Editing a minibinder against an SMI1/KNR4 family protein

The target, an SMI1/KNR4 family protein from Comamonadaceae, or possibly one domain of it: MHALVELVARWRNEGLDLAEPVSAAQVQAVFSKLGATATPDVLAMYAAIGGMHEMDRELWCLWPLELIERENVDSSPDGVLFADYMINCWCYRLKNNGDGTSAVWVDPPDGSSSVPVARTLAEFFELYKTDATQLLDPAASQ

The starting binder, 63 residues long: SFEERLEELRRLMKERGMNEEKVEKFIEKLKSRSVEERLKKKSEESIDELIEKIVEVLEEFLK

Predicted complex (target, then binder):
């Protein structure tokens, strides 16, 4: 999660309105309500930053728990929505790998099926930092 | 208003030659209370820039 530490520092330097870190118990309560389990990497993410109350300058938003609850009405086999690009134009889901990590999948803007964009949450943030175009549609990016 | 901004976005996307069925589906996806609330926090200039960016980026994805 090296990339996340750097991103949080950048977001604070930009003066963004960031949500307070939240306890593992609070995160698990929300995920359990949605029929899911937050993996250790997801818990670590929300311990570092509680989400964002606005988009960053690149138009990305990591959702606070309140928005996660609002956008995820019922359990979904496709995972828990937790982030977007350009205000819901692309929406990102966490999907439990079963090994203590979560994969990241994207709901593309054309309404087609969700596709994987990162094998882990750490990879998701590394891609965001270094080549975010891979997060939009791996088959169509370039 | 939010509805006027969605109509502006729909019009611009069609002018760019994006697929009409995909544009309508996309616009319906954006019709939500959460999107409206998030846009209320932004200036008119910031919304103009967002719309321009959406049209620019989605042109390749909604053809």

The site centers on the target's Met86, Ile87, Asn88, Cys89 and Trp90, a mostly hydrophobic stretch, with Pro109 and the acidic Glu71 and Asp84 nearby. The binder meets it with helices 2, 3 and 4. All structures and outcomes here come from computation, not laboratory measurement. Edits are always to the binder.

1. What does p.Ile54Met do in helix 4? It outperforms the starting design in silico and becomes the running best. Both side chains rest against the target's Met86 and Cys89, while the binder's Leu50 now reaches target Met55 and its Leu62 reaches target Pro109. Flexible, unbranched methionine may let the helix settle more comfortably.

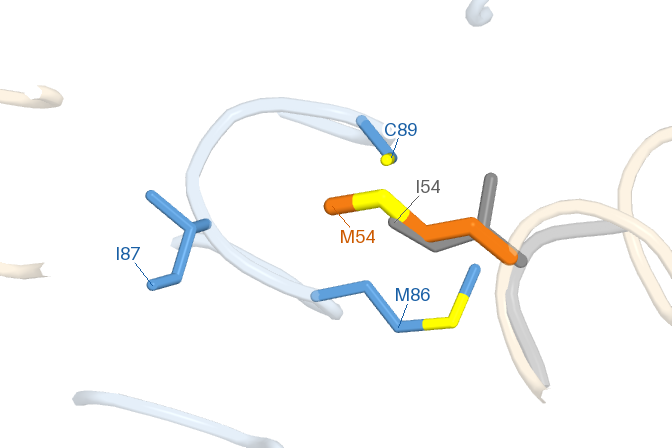
The p.Ile54Met edit, with the old side chain gray, the new one orange, and the target's Met86, Ile87 and Cys89 blue. Each close-up shows one of several predicted models, with close polar atoms joined by dashes; some don't hold up in repeat predictions, and the text doesn't count them.

2. Does the loop edit p.Ser32Asn make a difference? The prediction stays about level, so it is not kept. Serine only grazes the target's Glu71 and Asn88, whereas asparagine hydrogen-bonds to Glu71. Contacts lost by the binder's Arg38 and Leu50 may offset that gain.

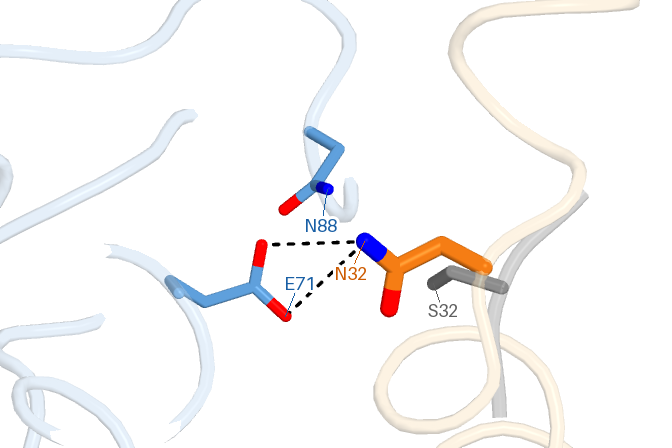
The p.Ser32Asn edit beside the target's Glu71 and Asn88.

3. How does p.Leu58Met fare in helix 4? It is predicted to bind worse than the running best. Methionine keeps leucine's contacts with the target's Trp90 and Pro109 and adds Cys89, but binder Leu50 loses target Met55 and Met86. Leucine's branched shape may seat the helix better.

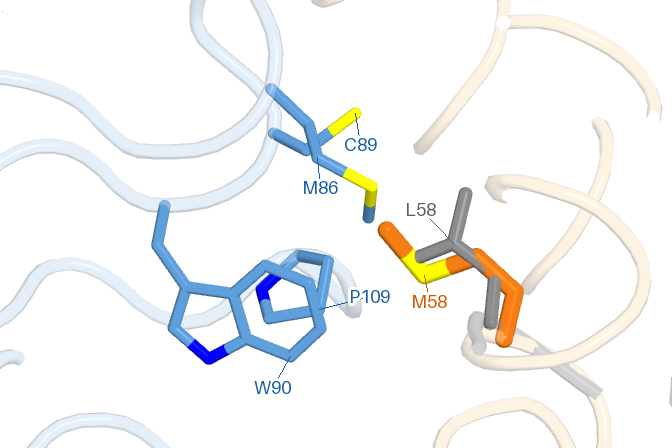
The p.Leu58Met edit with the target's Cys89, Trp90 and Pro109.

4. What about reversing a charge with p.Glu44Lys? The computed result hardly moves, and the running best stands. Neither side chain at this helix 4 position makes lasting contact with the target, which probably explains the indifference.

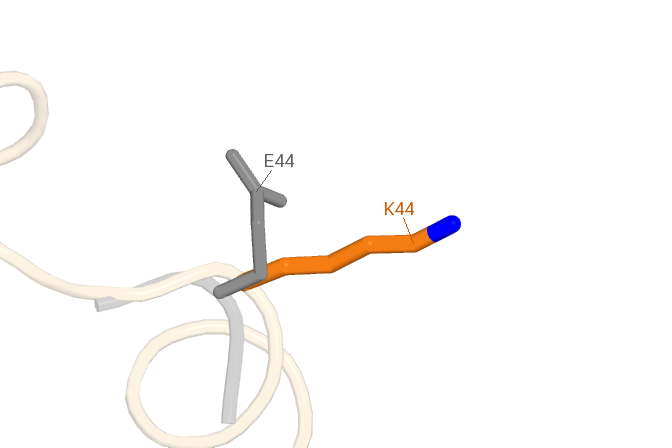
The p.Glu44Lys edit, with no target residue near enough to show.

5. What follows from p.Phe61Leu, at the end of helix 4? The variant comes out far behind in the prediction. Phenylalanine lies against the target's Trp90, Leu136 and Asp137; leucine keeps Trp90 but trades the others for Pro109. The broad aromatic ring seems to span a patch that leucine cannot.

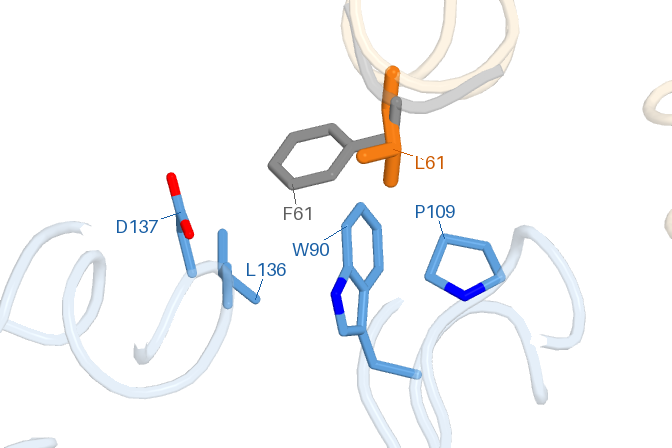
The p.Phe61Leu edit among the target's Trp90, Pro109, Leu136 and Asp137.

6. How does helix 3 take p.Ser34Trp? This variant underperforms heavily in silico. Serine's hydrogen bond to the target's Glu71 gives way to packing against Leu67, and binder Arg38 loses target Leu67 and Asn88 while gaining Cys61. The bulky ring probably crowds a polar corner.

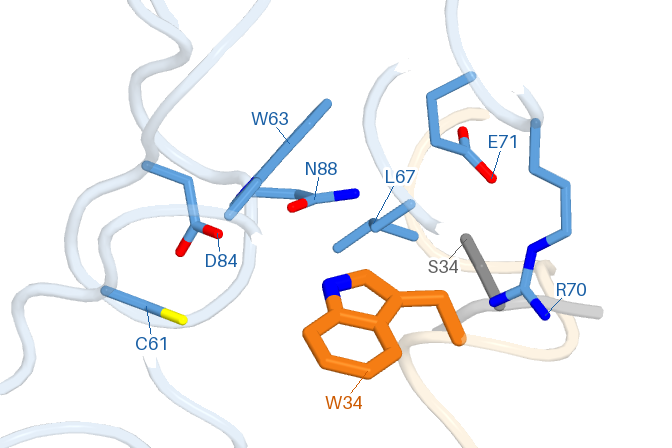
The p.Ser34Trp edit near the target's Leu67, Arg70 and Glu71.

7. What happens with p.Ser32Thr + p.Arg38Gln? Predicted binding is much worse. In the loop, threonine brushes the target as lightly as serine does. In helix 3, arginine forms a salt bridge with the target's Asp84, hydrogen-bonds to Asn88 and lies along Leu67 and Ile87, while the shorter, neutral glutamine merely skims Ile87. That loss is the likelier cause, though neither edit is tested alone.

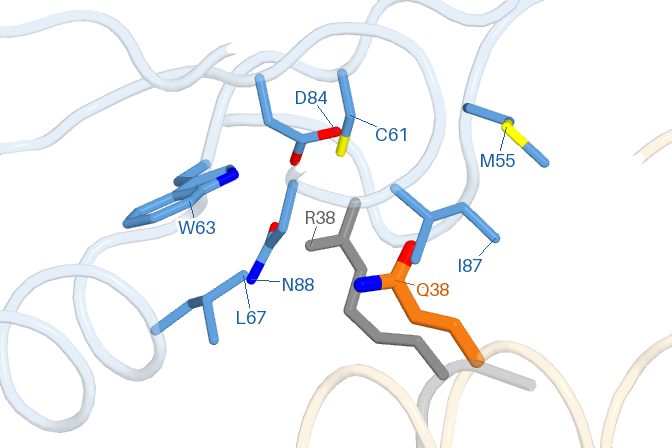
The p.Arg38Gln edit with the target's Leu67, Asp84, Ile87 and Asn88.

8. And p.Arg38Gln + p.Leu62Arg? The pair falls far behind in the prediction, and the binder cannot be placed reliably enough to read its new contacts. The edits remove both the charge that pairs with target Asp84 and a loop leucine that touches target Pro109 and Asp110. Sharing an edit with the previous variant points toward binder Arg38 without proving its role.

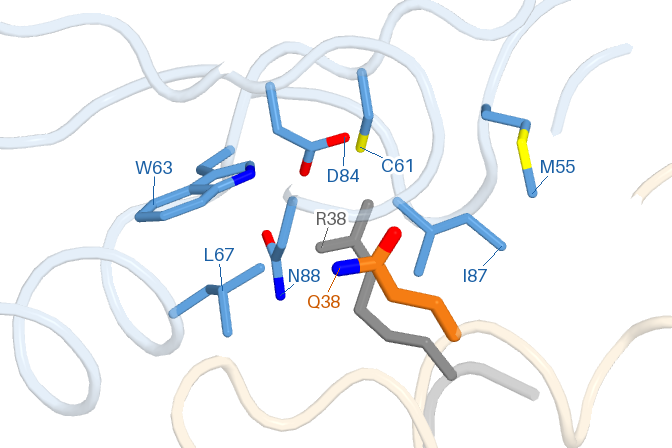
The p.Arg38Gln edit in this pairing, near the target's Asp84, Ile87 and Asn88.

9. Where does p.Val35Ala + p.Lys53Leu land? It underperforms by a wide margin in silico. In helix 3, alanine scarcely reaches the target's Ile87 and Asn88, which valine covers. In helix 4, leucine keeps lysine's contact with target Met86 but loses Leu59. Binder Ser34 also loses its hydrogen bond to target Glu71. Thinner packing at either edited position could be responsible.

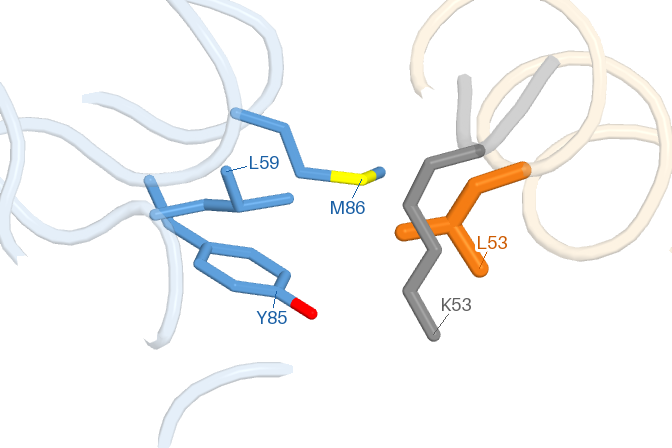
The p.Lys53Leu edit beside the target's Leu59, Tyr85 and Met86.

10. What does helix 4 make of p.Leu58His + p.Phe61Met? The variant is predicted to bind far worse. Histidine retains the target's Trp90 and Pro109 and adds Cys89, but brings polarity to a greasy patch. Methionine keeps target Trp90 while exchanging Leu136 and Asp137 for Pro109 and Asp110, echoing variant 5. Both edits may contribute.

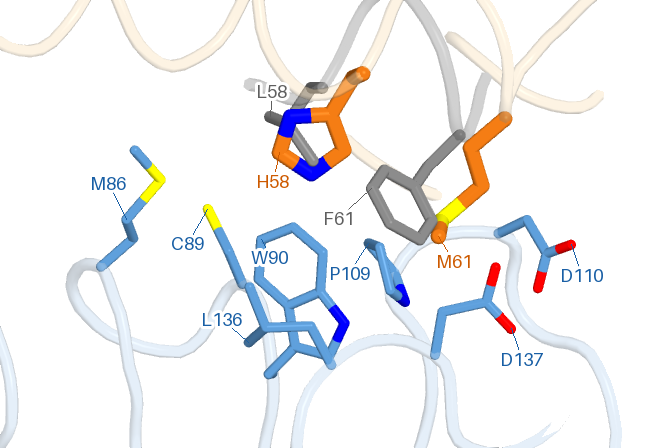
The p.Leu58His + p.Phe61Met edits around the target's Trp90, Pro109 and Leu136.

11. How does p.Lys29Leu play out in helix 2? It comes out behind in the prediction. Lysine hydrogen-bonds to the target's backbone at Asn88 and Cys89. Leucine's side chain cannot, and it only grazes target Pro109, suggesting that this position needs a hydrogen-bonding group.

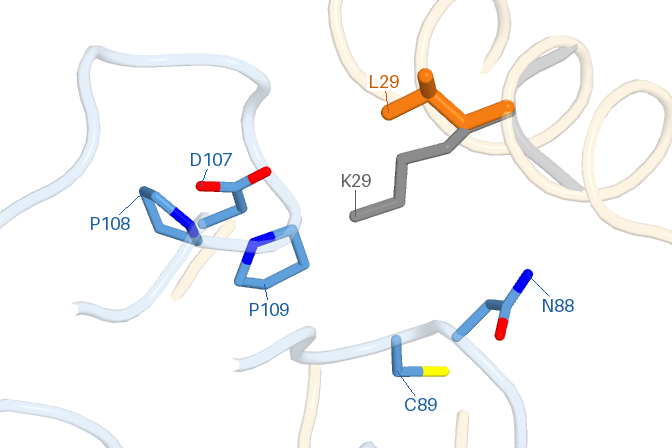
The p.Lys29Leu edit near the target's Asn88, Cys89 and Pro109.

12. Next door, what is the effect of p.Leu30Asp? Predicted binding worsens sharply. Leucine presses against the target's Asn88, while aspartate makes only glancing contact with Ile87 and Asn88. A short, charged side chain probably sacrifices packing and is costly to shield from water.

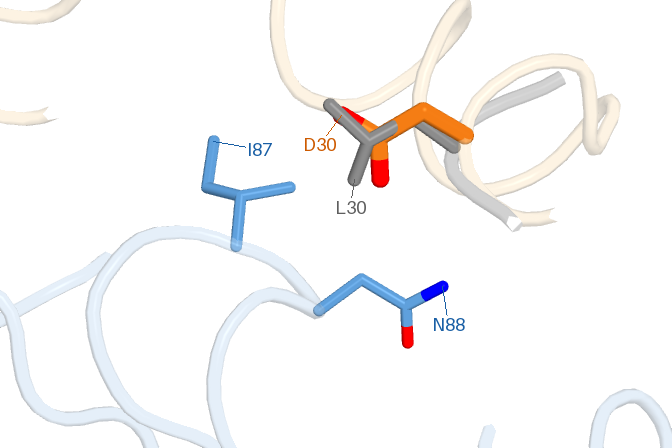
The p.Leu30Asp edit beside the target's Ile87 and Asn88.

13. What comes of p.Phe26Met + p.Leu62Ala? It roughly ties the running best in silico and is not carried forward. In helix 2, methionine keeps phenylalanine's contact with target Pro109 and swaps Cys89 for Asp110. In the final loop, alanine lets go of target Pro109 and Asp110. New contacts elsewhere, including binder Lys25 against target Asp110, may compensate.

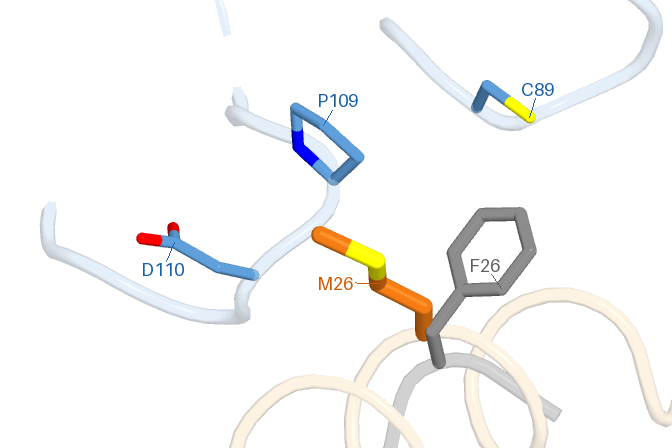
The p.Phe26Met edit with the target's Cys89, Pro109 and Asp110.

14. How does the interface respond to p.Ser34Asp + p.Met54Asp? The variant finishes far behind in the prediction, with no dependable placement on the target. The old contacts suggest why: one aspartate would face the like-charged target Glu71, and the other would sit against the nonpolar target Met86 and Cys89. Their effects cannot be separated.

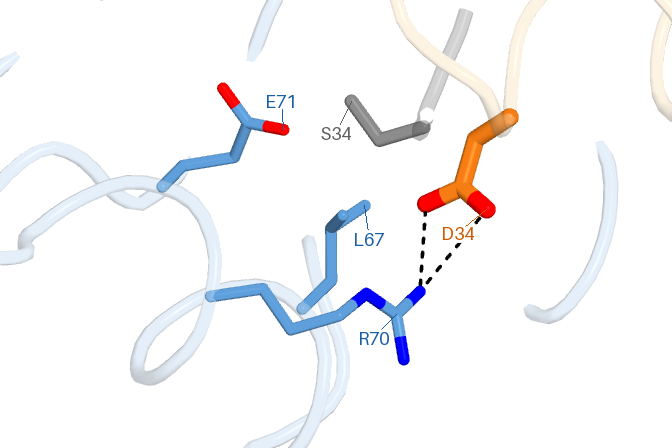
The p.Ser34Asp edit near the target's Leu67, Arg70 and Glu71.

15. What about p.Glu44Asp + p.Met54Ile, both in helix 4? Together they underperform in silico. Position 44 still has no stable target contact. Isoleucine touches the target's Met86 and Cys89 as methionine does, although binder Leu50 loses Met86. Since this reverses variant 1, position 54 is the probable cause.

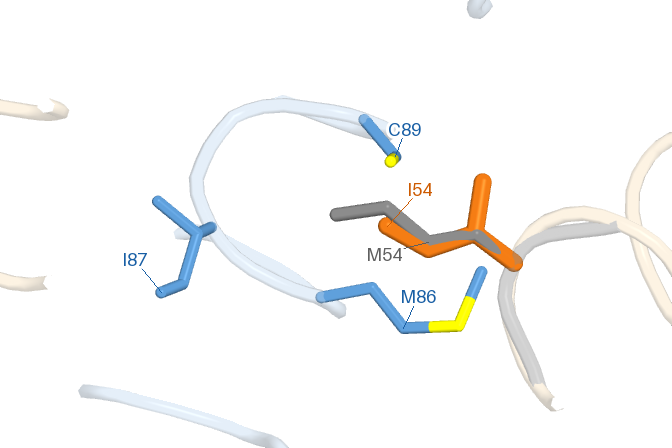
The p.Met54Ile edit against the target's Met86, Ile87 and Cys89.

16. What does p.Leu30Met do in helix 2? It is predicted to bind better and joins p.Ile54Met in the running best. Methionine leans on the target's Asn88 just as leucine does, while the binder's Leu39, Lys42 and Leu50 lose packing against target Ile87, Met55 and Met86, respectively. The contacts do not explain the gain.

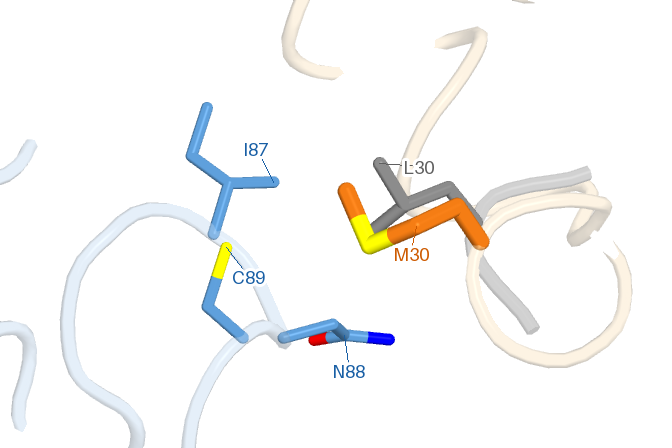
The p.Leu30Met edit beside the target's Ile87, Asn88 and Cys89.

17. How does p.Lys29His + p.Lys42Met fare? It comes out ahead in the prediction, and both edits are kept. Histidine preserves the hydrogen bond to the target's Asn88 backbone but drops the one to Cys89. At loop position 42, methionine nestles against target Met55, which lysine only brushes, and binder Leu50 and Lys53 regain target Met86. Added hydrophobic packing is a plausible reason, but neither edit can take sole credit.

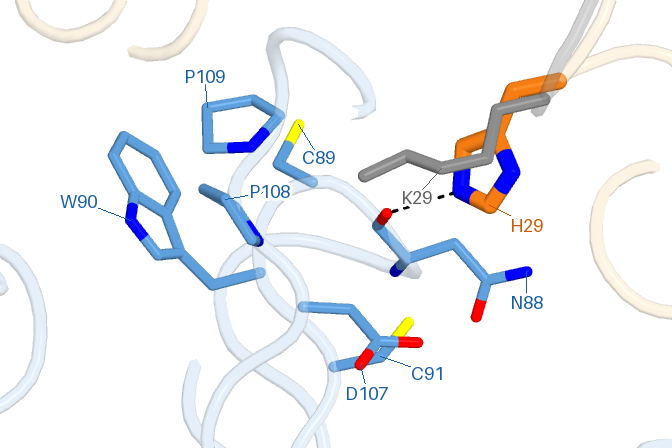
The p.Lys29His edit near the target's Asn88, Cys89 and Pro109.

The best design overall carries p.Lys29His + p.Leu30Met + p.Lys42Met + p.Ile54Met and is predicted to bind far better than the start, with a confidently modelled interface.

Its sequence: SFEERLEELRRLMKERGMNEEKVEKFIEHMKSRSVEERLKKMSEESIDELIEKMVEVLEEFLK

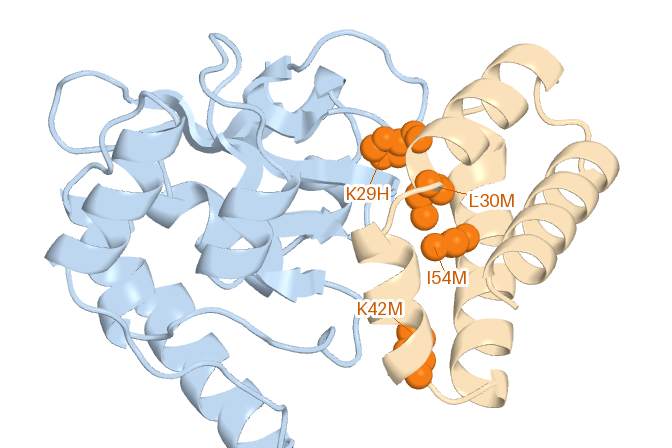
The whole final complex, with the target pale blue, the binder pale orange and the changed side chains as orange spheres.

So what does this target want? The predictions favor hydrophobic cover from helix 4: Met54 on the target's Met86 and Cys89, Leu58 on its Trp90 and Pro109, and aromatic Phe61 on its Trp90 and Leu136. In helix 2, they favor methionine at 30 and a side chain at 29 that can hydrogen-bond to the target's Asn88 backbone. In helix 3, they favor small, polar Ser34 facing target Glu71. Paired edits also support, less directly, binder Arg38 at target Asp84, Val35 at target Ile87 and Met42 at target Met55.

Binder positions 32 and 44, and perhaps 26 and 62, look more forgiving. The predictions argue against aspartate at 30, bulk at 34, leucine at 29, methionine at 58 and losing the ring at 61, and probably against acidic side chains at 34 or 54 and removing the positive charge at 38.